# Reading a nanobody interface with a pectinesterase inhibitor domain

The target is a pectinesterase inhibitor domain-containing protein from Rosales: MASFKFPKHTLLNFLLLLFALSQSFYQLSRLVAADNKLIEIVCHETDMPEVCVQCLTSDPGAETADRLGLTNIVVNCLDNHASSLESNMSNMSSVYKDRSTKKVLLGCSKRYLASKKDLLAAIVSLKSGQFDDAETLVTTTLDRHMSCLKRIKMHKEVKISSKLAYKMKIFEDLCQIADRIIERL

The starting binder is a nanobody (VHH): QVQLQESGGGLVQAGGSLRLSCAASGRTRILNVMGWFRQAPGKEREFVTAINLKSGSTNYADSVKGRFTISRDNAKNTAYLQMNSLKPEDTAVYYCAGKKLADVSDLEFFRYWGQGTQVTVSS

Backbone model:
């Protein structure tokens, strides 16, 4: 006995399932668009929205993050930039023969290395809800950066490439962005 | 945030003295530096002095060095400006300012400002 019929109730249930799945997919796409709007809102609360957006959109987790998650992403951007600046200062020190100039550049390298420790501690503080502590760690990072800039400026023979100067400016901007975002937590 | 409120301004004769106070309230734990700026009529705002609240390190503009003294009372979250040997050119609105960064010589990062207090030095 072979049945050739396709039951109408089975077809209706399949169509209802497809409709329910399409509604779920539509709701998910609406949530993704709303998360991109949060990135824009948070970044326009800063003085440097373009740098803020560049950092946040480099991490795919930003699309689903809340304000605290976005803050963690900015601090991770800072840690990555601190690593790059630490290496650049160390490598640059090998270009100069003068001991005093080498000391300034190696001192800058050590400052960025210390800032990496503080930025990791800032992540821990954010997770534990210690926002004043996290803010202090970020502003200490900016203090170390500005101290390095000041010491390089006092050593006129040090030549900073435009590429390195841009990286330093981005780091400075990210410190201020992180501070502004933490203030609103 | 942080709020700053100046007091102690007024009218004084040349050679006289005034003491300004600046009380900080709100999230004062994030402040590392407090200072004073001033603005005379028709001139740009200029730096007067600053103090690191933790270390006590100070910075003074050359025009006030030896005549003005900045101090702090951390228990009261207050900075003081003692102004001695006042001159007519010290006439200005004096603004209290604060920042989170620690370097008293870097003037860029003063983000917190009071409303100002008038100091008038008559000749």
């Amino acid at each position: 006995m072979a049945s050739f019929k396709f039951p109408k109730h089975t077809l209706l249930n399949f169509l209802l399932l497809l409709f329910a799945l399409s509604q779920s997919f539509y709701q998910l796409s609406r949530l993704v668009a709303a998360d991109n709007k949060l990135i824009e809102i948070v970044c326009h609360e800063t003085d440097m929205p373009e740098v803020c957006v560049q950092c946040l959109t480099s991490d795919p987790g930003a699309e689903t993050a809340d304000r605290l998650g976005l803050t963690n992403i900015v601090v991770n951007c800072l840690d990555n930039h601190a690593s790059s600046l630490e290496s650049n200062m160390s490598n640059m020190s090998s270009v100069y023969k003068d001991r005093s100039t080498k000391k300034v550049l190696l001192g800058c390298s050590k400052r960025y290395l210390a800032s990496k420790k503080d930025l990791l501690a800032a992540i821990v503080s954010l997770k534990s809800g210690q926002f004043d502590d996290a803010e202090t760690l970020v502003t200490t990072t900016l203090d170390r950066h500005m101290s390095c800039l000041k010491r390089i400026k006092m050593h006129k023979e040090v030549k900073i490439s435009s590429k390195l100067a841009y990286k330093m400016k981005i780091f400075e901007d990210l410190c201020q962005i992180a501070d502004r975002i933490i203030e609103r937590l | 945030q942080v709020q700053l409120q100046e007091s102690g301004g007024g009218l004084v004769q040349a050679g006289g003295s005034l003491r300004l106070s600046c009380a900080a309230s709100g999230r004062t734990r994030i402040l590392n530096v407090m200072g004073w700026f001033r603005q005379a009529p028709g001139k740009e705002r200029e730096f007067v002095t600053a103090i690191n609240l933790k270390s006590g390190s100070t910075n003074y503009a050359d025009s006030v060095k030896g005549r003005f003294t900045i101090s702090r009372d951390n228990a009261k979250n207050t900075a003081y400006l003692q102004m001695n040997s006042l001159k007519p050119e010290d006439t200005a609105v004096y603004y209290c300012a604060g920042k989170k960064l620690a370097d008293v010589s870097d003037l860029e990062f003063f983000r917190y400002w009071g409303q100002g207090t008038q100091v008038t030095v008559s000749s």

The site is a helical, largely acidic target surface spanning D132 to K150 and E172 to E183, which the binder meets with CDR1 and CDR3. Numbering is sequential along each chain, with no antibody scheme, so residues numbered above 123 are always the target's. All structures and outcomes here are computed rather than measured.

Each step changes the template, meaning the best design so far, beginning with the starting binder.

## Step 1

Problem: Could L101K/D103E give the binder a tighter hold on the target?

Solution: No, the predicted hold is far looser. In the template's CDR3, L101 rests against target T139, L142 and D143, while D103 forms a salt bridge with K150. The variant cannot be placed reliably, and the two changes cannot be judged separately.

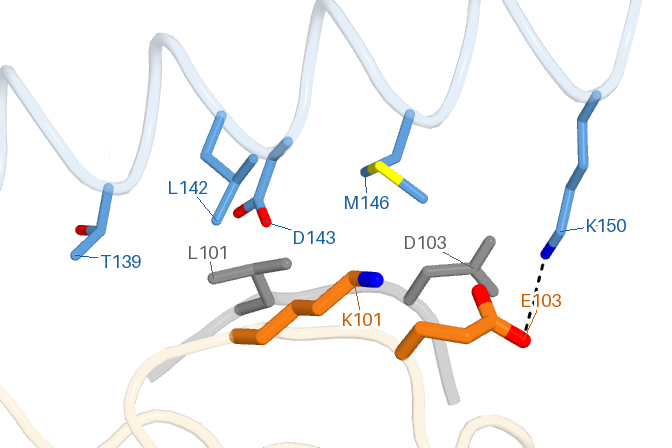
L101K/D103E near target T139, L142, D143 and K150, with old side chains gray, new ones orange and target residues blue. Throughout, dashed lines are the polar contacts of just the one model drawn; the description keeps to bonds found in a majority of the models.

## Step 2

Problem: What does K100N/L101H do to the strength of the complex?

Solution: It is predicted to weaken it greatly. K100 in CDR3 forms salt bridges with target E135, D179 and E183, which neutral asparagine cannot do, and histidine makes position 101 more polar. Either could matter, but no dependable pose emerges.

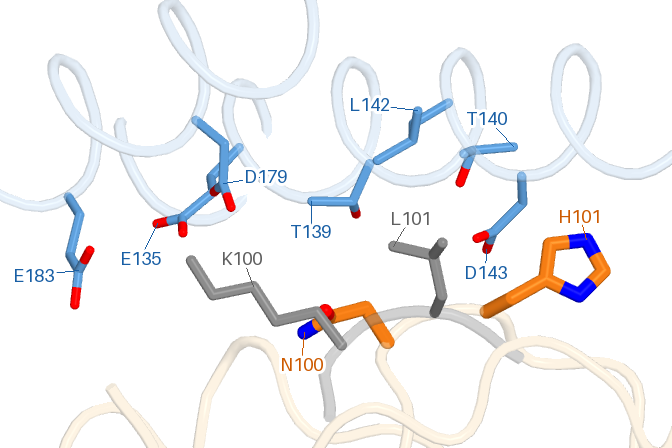
K100N/L101H near target E135, T139, L142, D143, D179 and E183.

## Step 3

Problem: Relative to the template, would R27Y/D106A be expected to raise or lower binding?

Solution: Lower it sharply, most likely. R27 in CDR1 pairs with target D132 and E135, whereas D106 in CDR3 only grazes M146. Losing the arginine's charge is a plausible cause, though it is not tested alone and the variant's pose is uncertain.

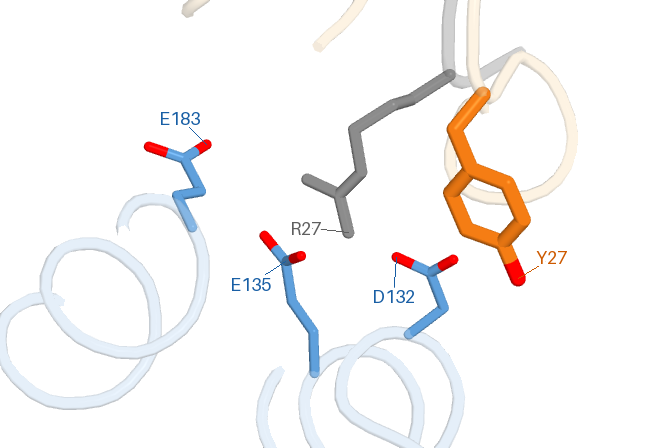
R27Y near target D132, E135 and E183.

## Step 4

Problem: Characterise the binding outcome of K100H.

Solution: Predicted binding is severely impaired, with no reliable pose. Histidine is shorter than lysine and mostly uncharged, so it probably cannot hold the target's E135, D179 and E183 cluster. Changing this one position is enough to unsettle the modelled complex.

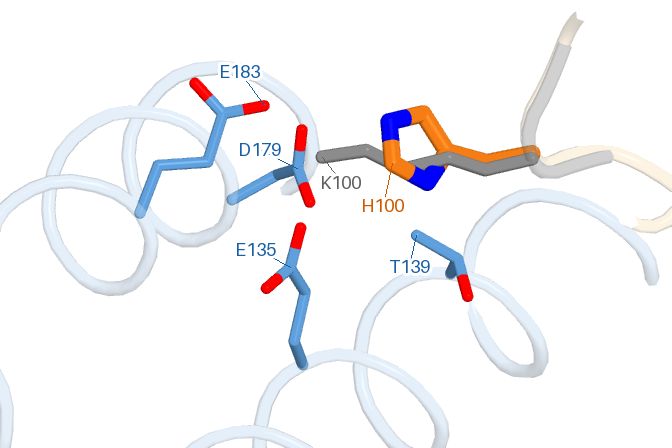
K100H laid onto the earlier design's pose, near target E135, T139, D179 and E183.

## Step 5

Problem: Say we engineer L101R into the binder. Gain, loss, or no real change in binding?

Solution: A predicted loss. Arginine keeps leucine's contacts with target T139, L142 and D143, reaches M146 and adds a salt bridge with D143. However, binder D103 loses its bridge with K150. The longer, charged side chain may disturb the loop more than its new contacts repay.

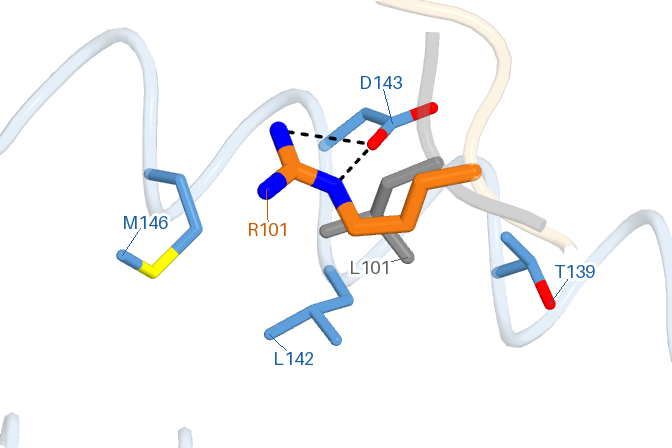
L101R near target T139, L142, D143 and M146.

## Step 6

Problem: Could I30S/L101V tighten the binder's hold?

Solution: No, the modelled hold is looser. Position 30 in CDR1 only brushes target E135, before and after. The shorter valine keeps L142 but loses T139 and D143, a possible cause. New contacts elsewhere, from binder R27, F109 and R111, do not make up the difference.

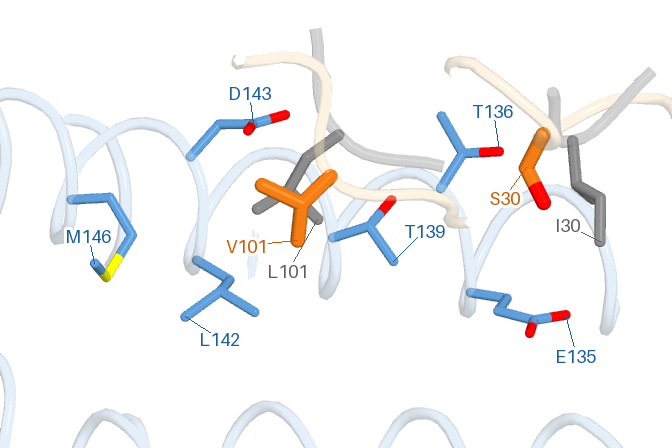
I30S/L101V near target E135, T139, L142 and D143.

## Step 7

Problem: What does N32R/S57I do to the strength of the complex?

Solution: It strengthens the predicted complex and becomes the template. Neither original residue has a steady target contact. R32 in CDR1 now grazes target T136, I57 in CDR2 still makes no lasting contact, and binder I30 settles against D132. Added positive charge may suit this acidic surface, but neither change can be credited alone.

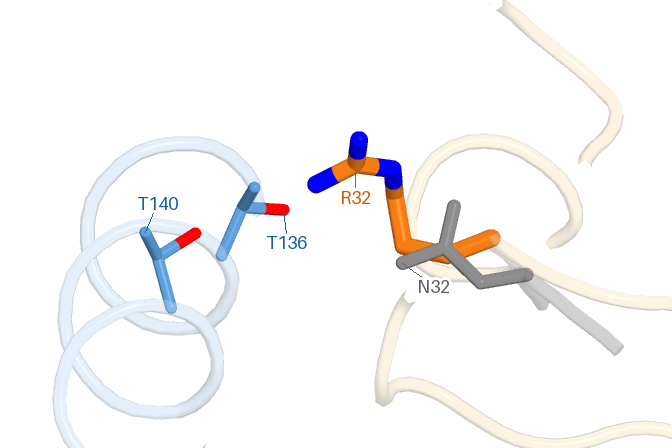
N32R near target T136 and T140.

## Step 8

Problem: Relative to the template, would L101I be expected to raise or lower binding?

Solution: Lower it, most likely. Isoleucine touches the same target residues, T139, L142 and D143, so the contacts do not explain the loss. Branching closer to the backbone may simply fit less well.

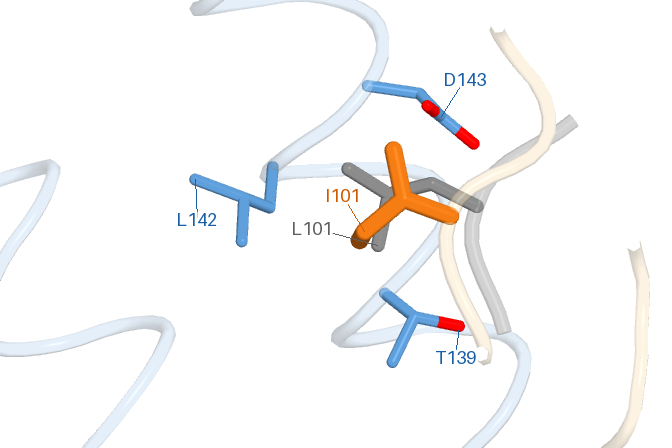
L101I near target T139, L142 and D143.

## Step 9

Problem: Characterise the binding outcome of R29E.

Solution: Predicted binding is badly impaired. In this template, R29 in CDR1 only skims target D132 and D133. Glutamate puts a negative charge beside D132, and binder I30 loses its packing there. Repulsion probably explains why so light a contact matters so much.

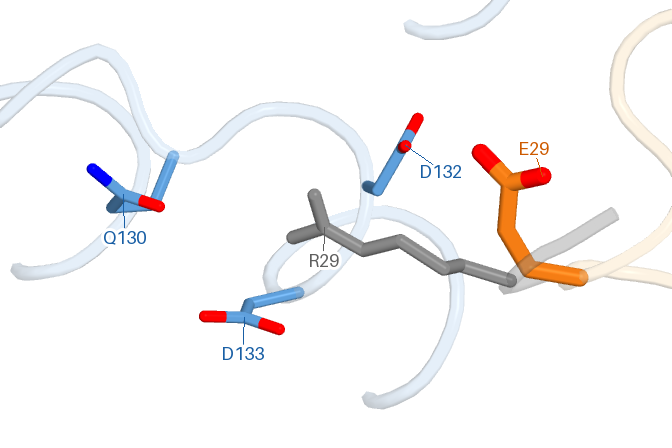
R29E near target Q130, D132 and D133.

## Step 10

Problem: Say we introduce D106L. Gain, loss, or no real change in binding?

Solution: A predicted gain, and the change is carried forward. Aspartate hardly meets target M146, whereas leucine packs against it, plausibly because a nonpolar side chain suits methionine better. Binder R32 also gains a hydrogen bond to T140.

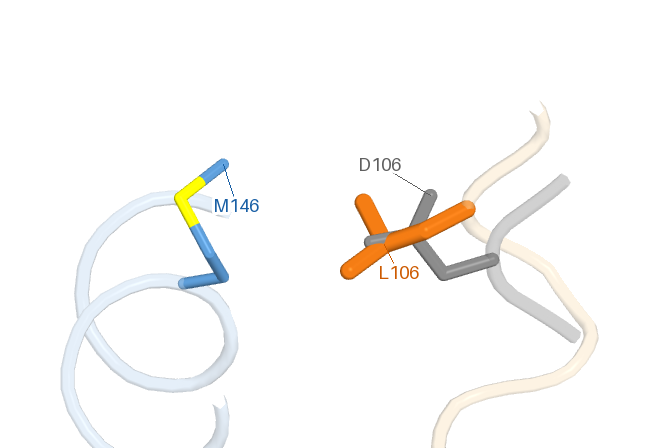
D106L beside target M146.

## Step 11

Problem: Could R111E give the binder a tighter hold?

Solution: Yes, the computed hold is tighter, and the change joins the template. R111 in CDR3 bridges to target D179 and E183 but lies near positive R180. Glutamate removes that repulsion, yet gives up both bridges and faces the two acids itself. Binder K100 also stops packing against D179. These contacts do not readily explain the gain.

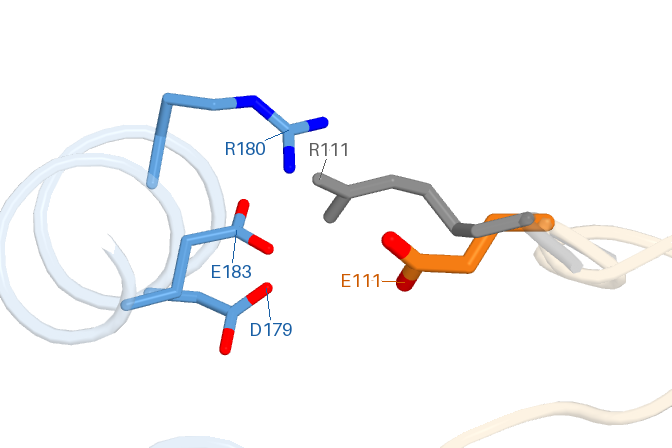
R111E near target D179, R180 and E183.

## Step 12

Problem: What does D103Y do to the strength of the complex?

Solution: It greatly weakens the modelled complex. D103 has a salt bridge with target K150 and a backbone hydrogen bond to D143. Tyrosine loses both and only brushes D143 and S147, while binder S105 loses its hydrogen bond to K150. The small acid appears to secure this stretch of CDR3.

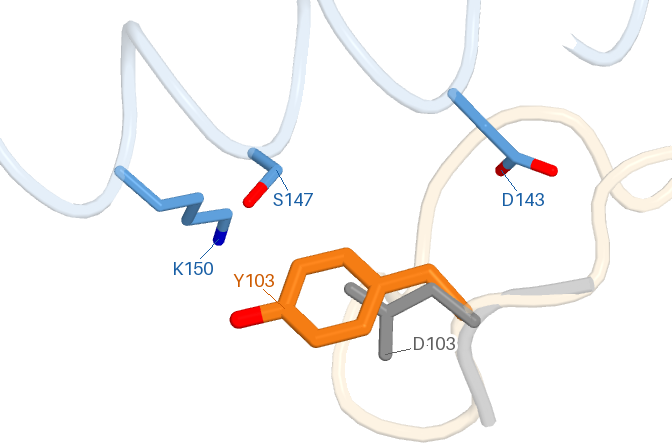
D103Y near target D143, S147 and K150.

## Step 13

Problem: Relative to the template, would L106S/E111R be expected to raise or lower binding?

Solution: Lower it, most likely. Serine gives up the packing against target M146, and the restored arginine trades proximity to D179 and E183 for a hydrogen bond to Q176. Binder K100 regains its packing on D179, but D103 loses its bonds to D143 and K150. The result agrees with steps 10 and 11, without separating the two changes.

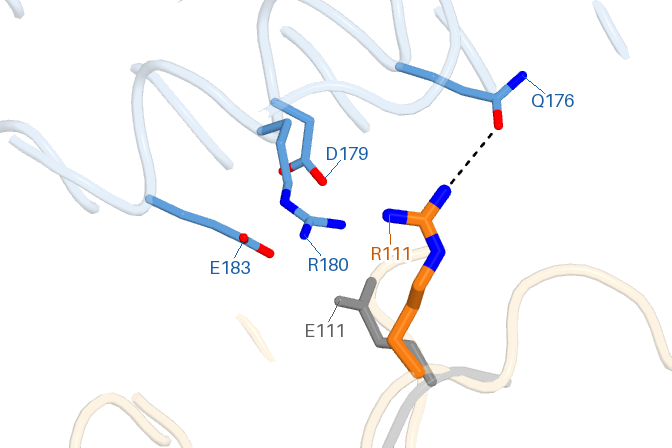
E111R near target Q176, D179, R180 and E183.

## Step 14

Problem: Characterise the binding outcome of R27G/L101P.

Solution: Binding is predicted to be severely impaired, and no trustworthy pose is found. Glycine cannot keep R27's bridges to target D132 and E135. Proline replaces the leucine lying against T139, L142 and D143 and constrains the backbone. Either could be responsible.

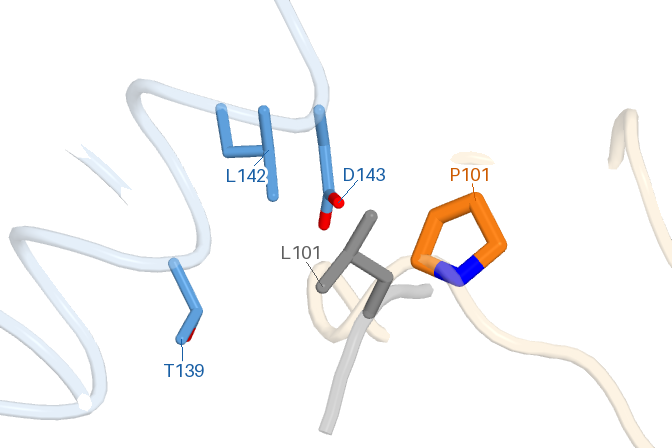
L101P near target T139, L142 and D143.

## Step 15

Problem: Say we build in K100P/F109W. Gain, loss, or no real change in binding?

Solution: A large predicted loss, with the pose unresolved. Proline removes K100's salt bridges and may disturb its backbone hydrogen bond to target T139. Tryptophan enlarges the CDR3 ring that sits against L142, M146 and Q176. Given step 4, losing the lysine could suffice, so tryptophan's own effect remains unknown.

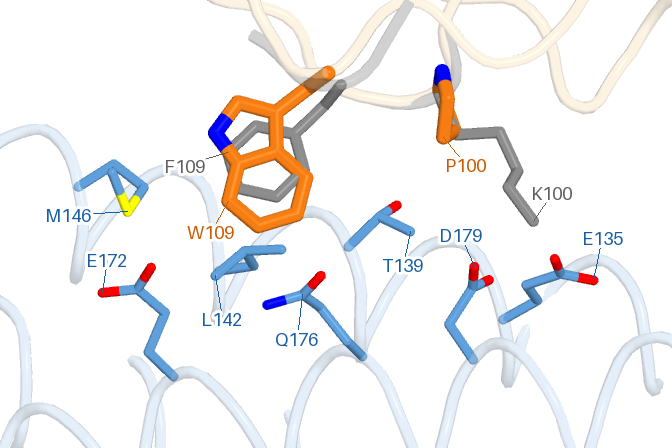
K100P/F109W laid onto the earlier design's pose, near target E135, T139, L142, M146, Q176 and D179.

## Step 16

Problem: Could S105N tighten the binder's hold?

Solution: No, the predicted hold stays similar, and the template keeps serine. S105 hydrogen-bonds to target K150, while asparagine only grazes it. That bond seems dispensable, perhaps because binder D103 also engages K150.

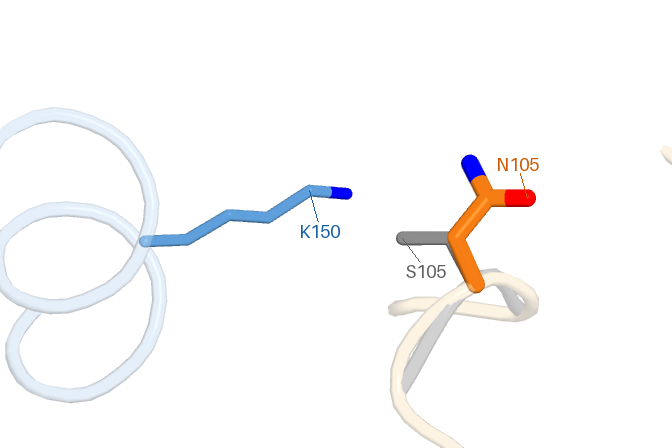
S105N beside target K150.

## Step 17

Problem: What does R32Y do to the strength of the complex?

Solution: It weakens the predicted complex. R32 lies against target T136 and hydrogen-bonds to T140, while tyrosine retains only a faint touch on T136. Arginine's flexible reach and charge probably suit this spot better than a rigid ring.

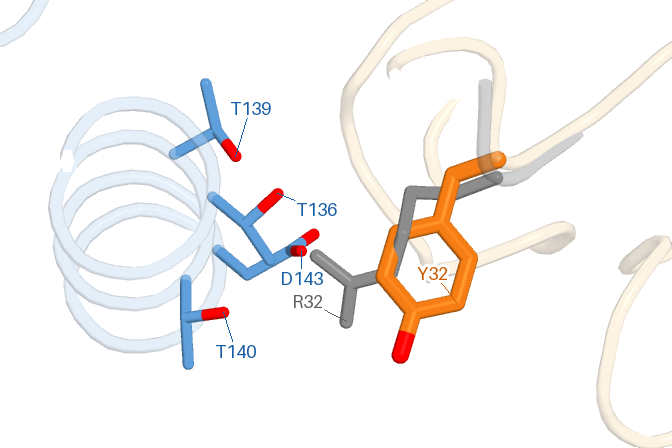
R32Y near target T136, T139, T140 and D143.

## The resulting design

The best design is the template from step 11. It carries N32R/S57I/D106L/R111E and is predicted to bind far better than the start, with a confidently modelled interface.

Its sequence is: QVQLQESGGGLVQAGGSLRLSCAASGRTRILRVMGWFRQAPGKEREFVTAINLKSGITNYADSVKGRFTISRDNAKNTAYLQMNSLKPEDTAVYYCAGKKLADVSLLEFFEYWGQGTQVTVSS

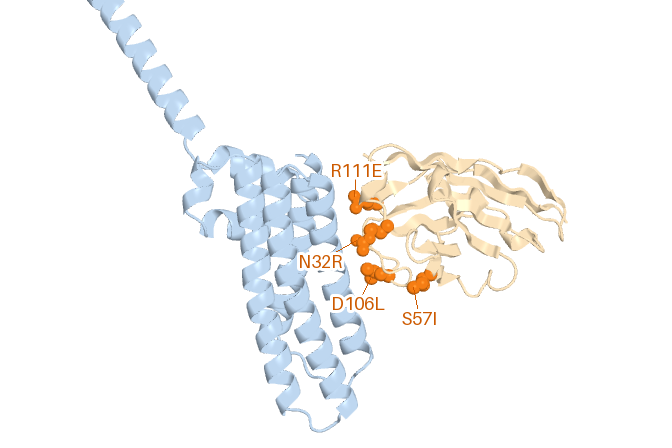
The final complex, with the target pale blue, the binder pale orange and side chains that differ from the start as orange spheres.

## What this target wants

The predictions favor positive binder residues facing the target's acids: K100 at E135, D179 and E183, and R29 at D132 and D133. R27 pairs with D132 and E135, though it is only changed alongside other residues. R32 adds contacts with T136 and T140. Target K150 calls for the opposite charge, supplied by binder D103, while nearby position 105 accepts serine or asparagine.

Around target L142 and M146, the models favor nonpolar packing from binder L101 and L106, accompanied by F109. No replacement tried at 101 matches leucine, not even isoleucine. Glutamate is preferred to arginine at 111 for reasons the contacts leave unclear, and I57 has no demonstrated role of its own.

The predictions argue against replacing K100 or L101, putting an acid at 29, or placing tyrosine at 32 or 103. They also caution against judging a change by its added contacts alone, since a new salt bridge can come at the cost of an existing one.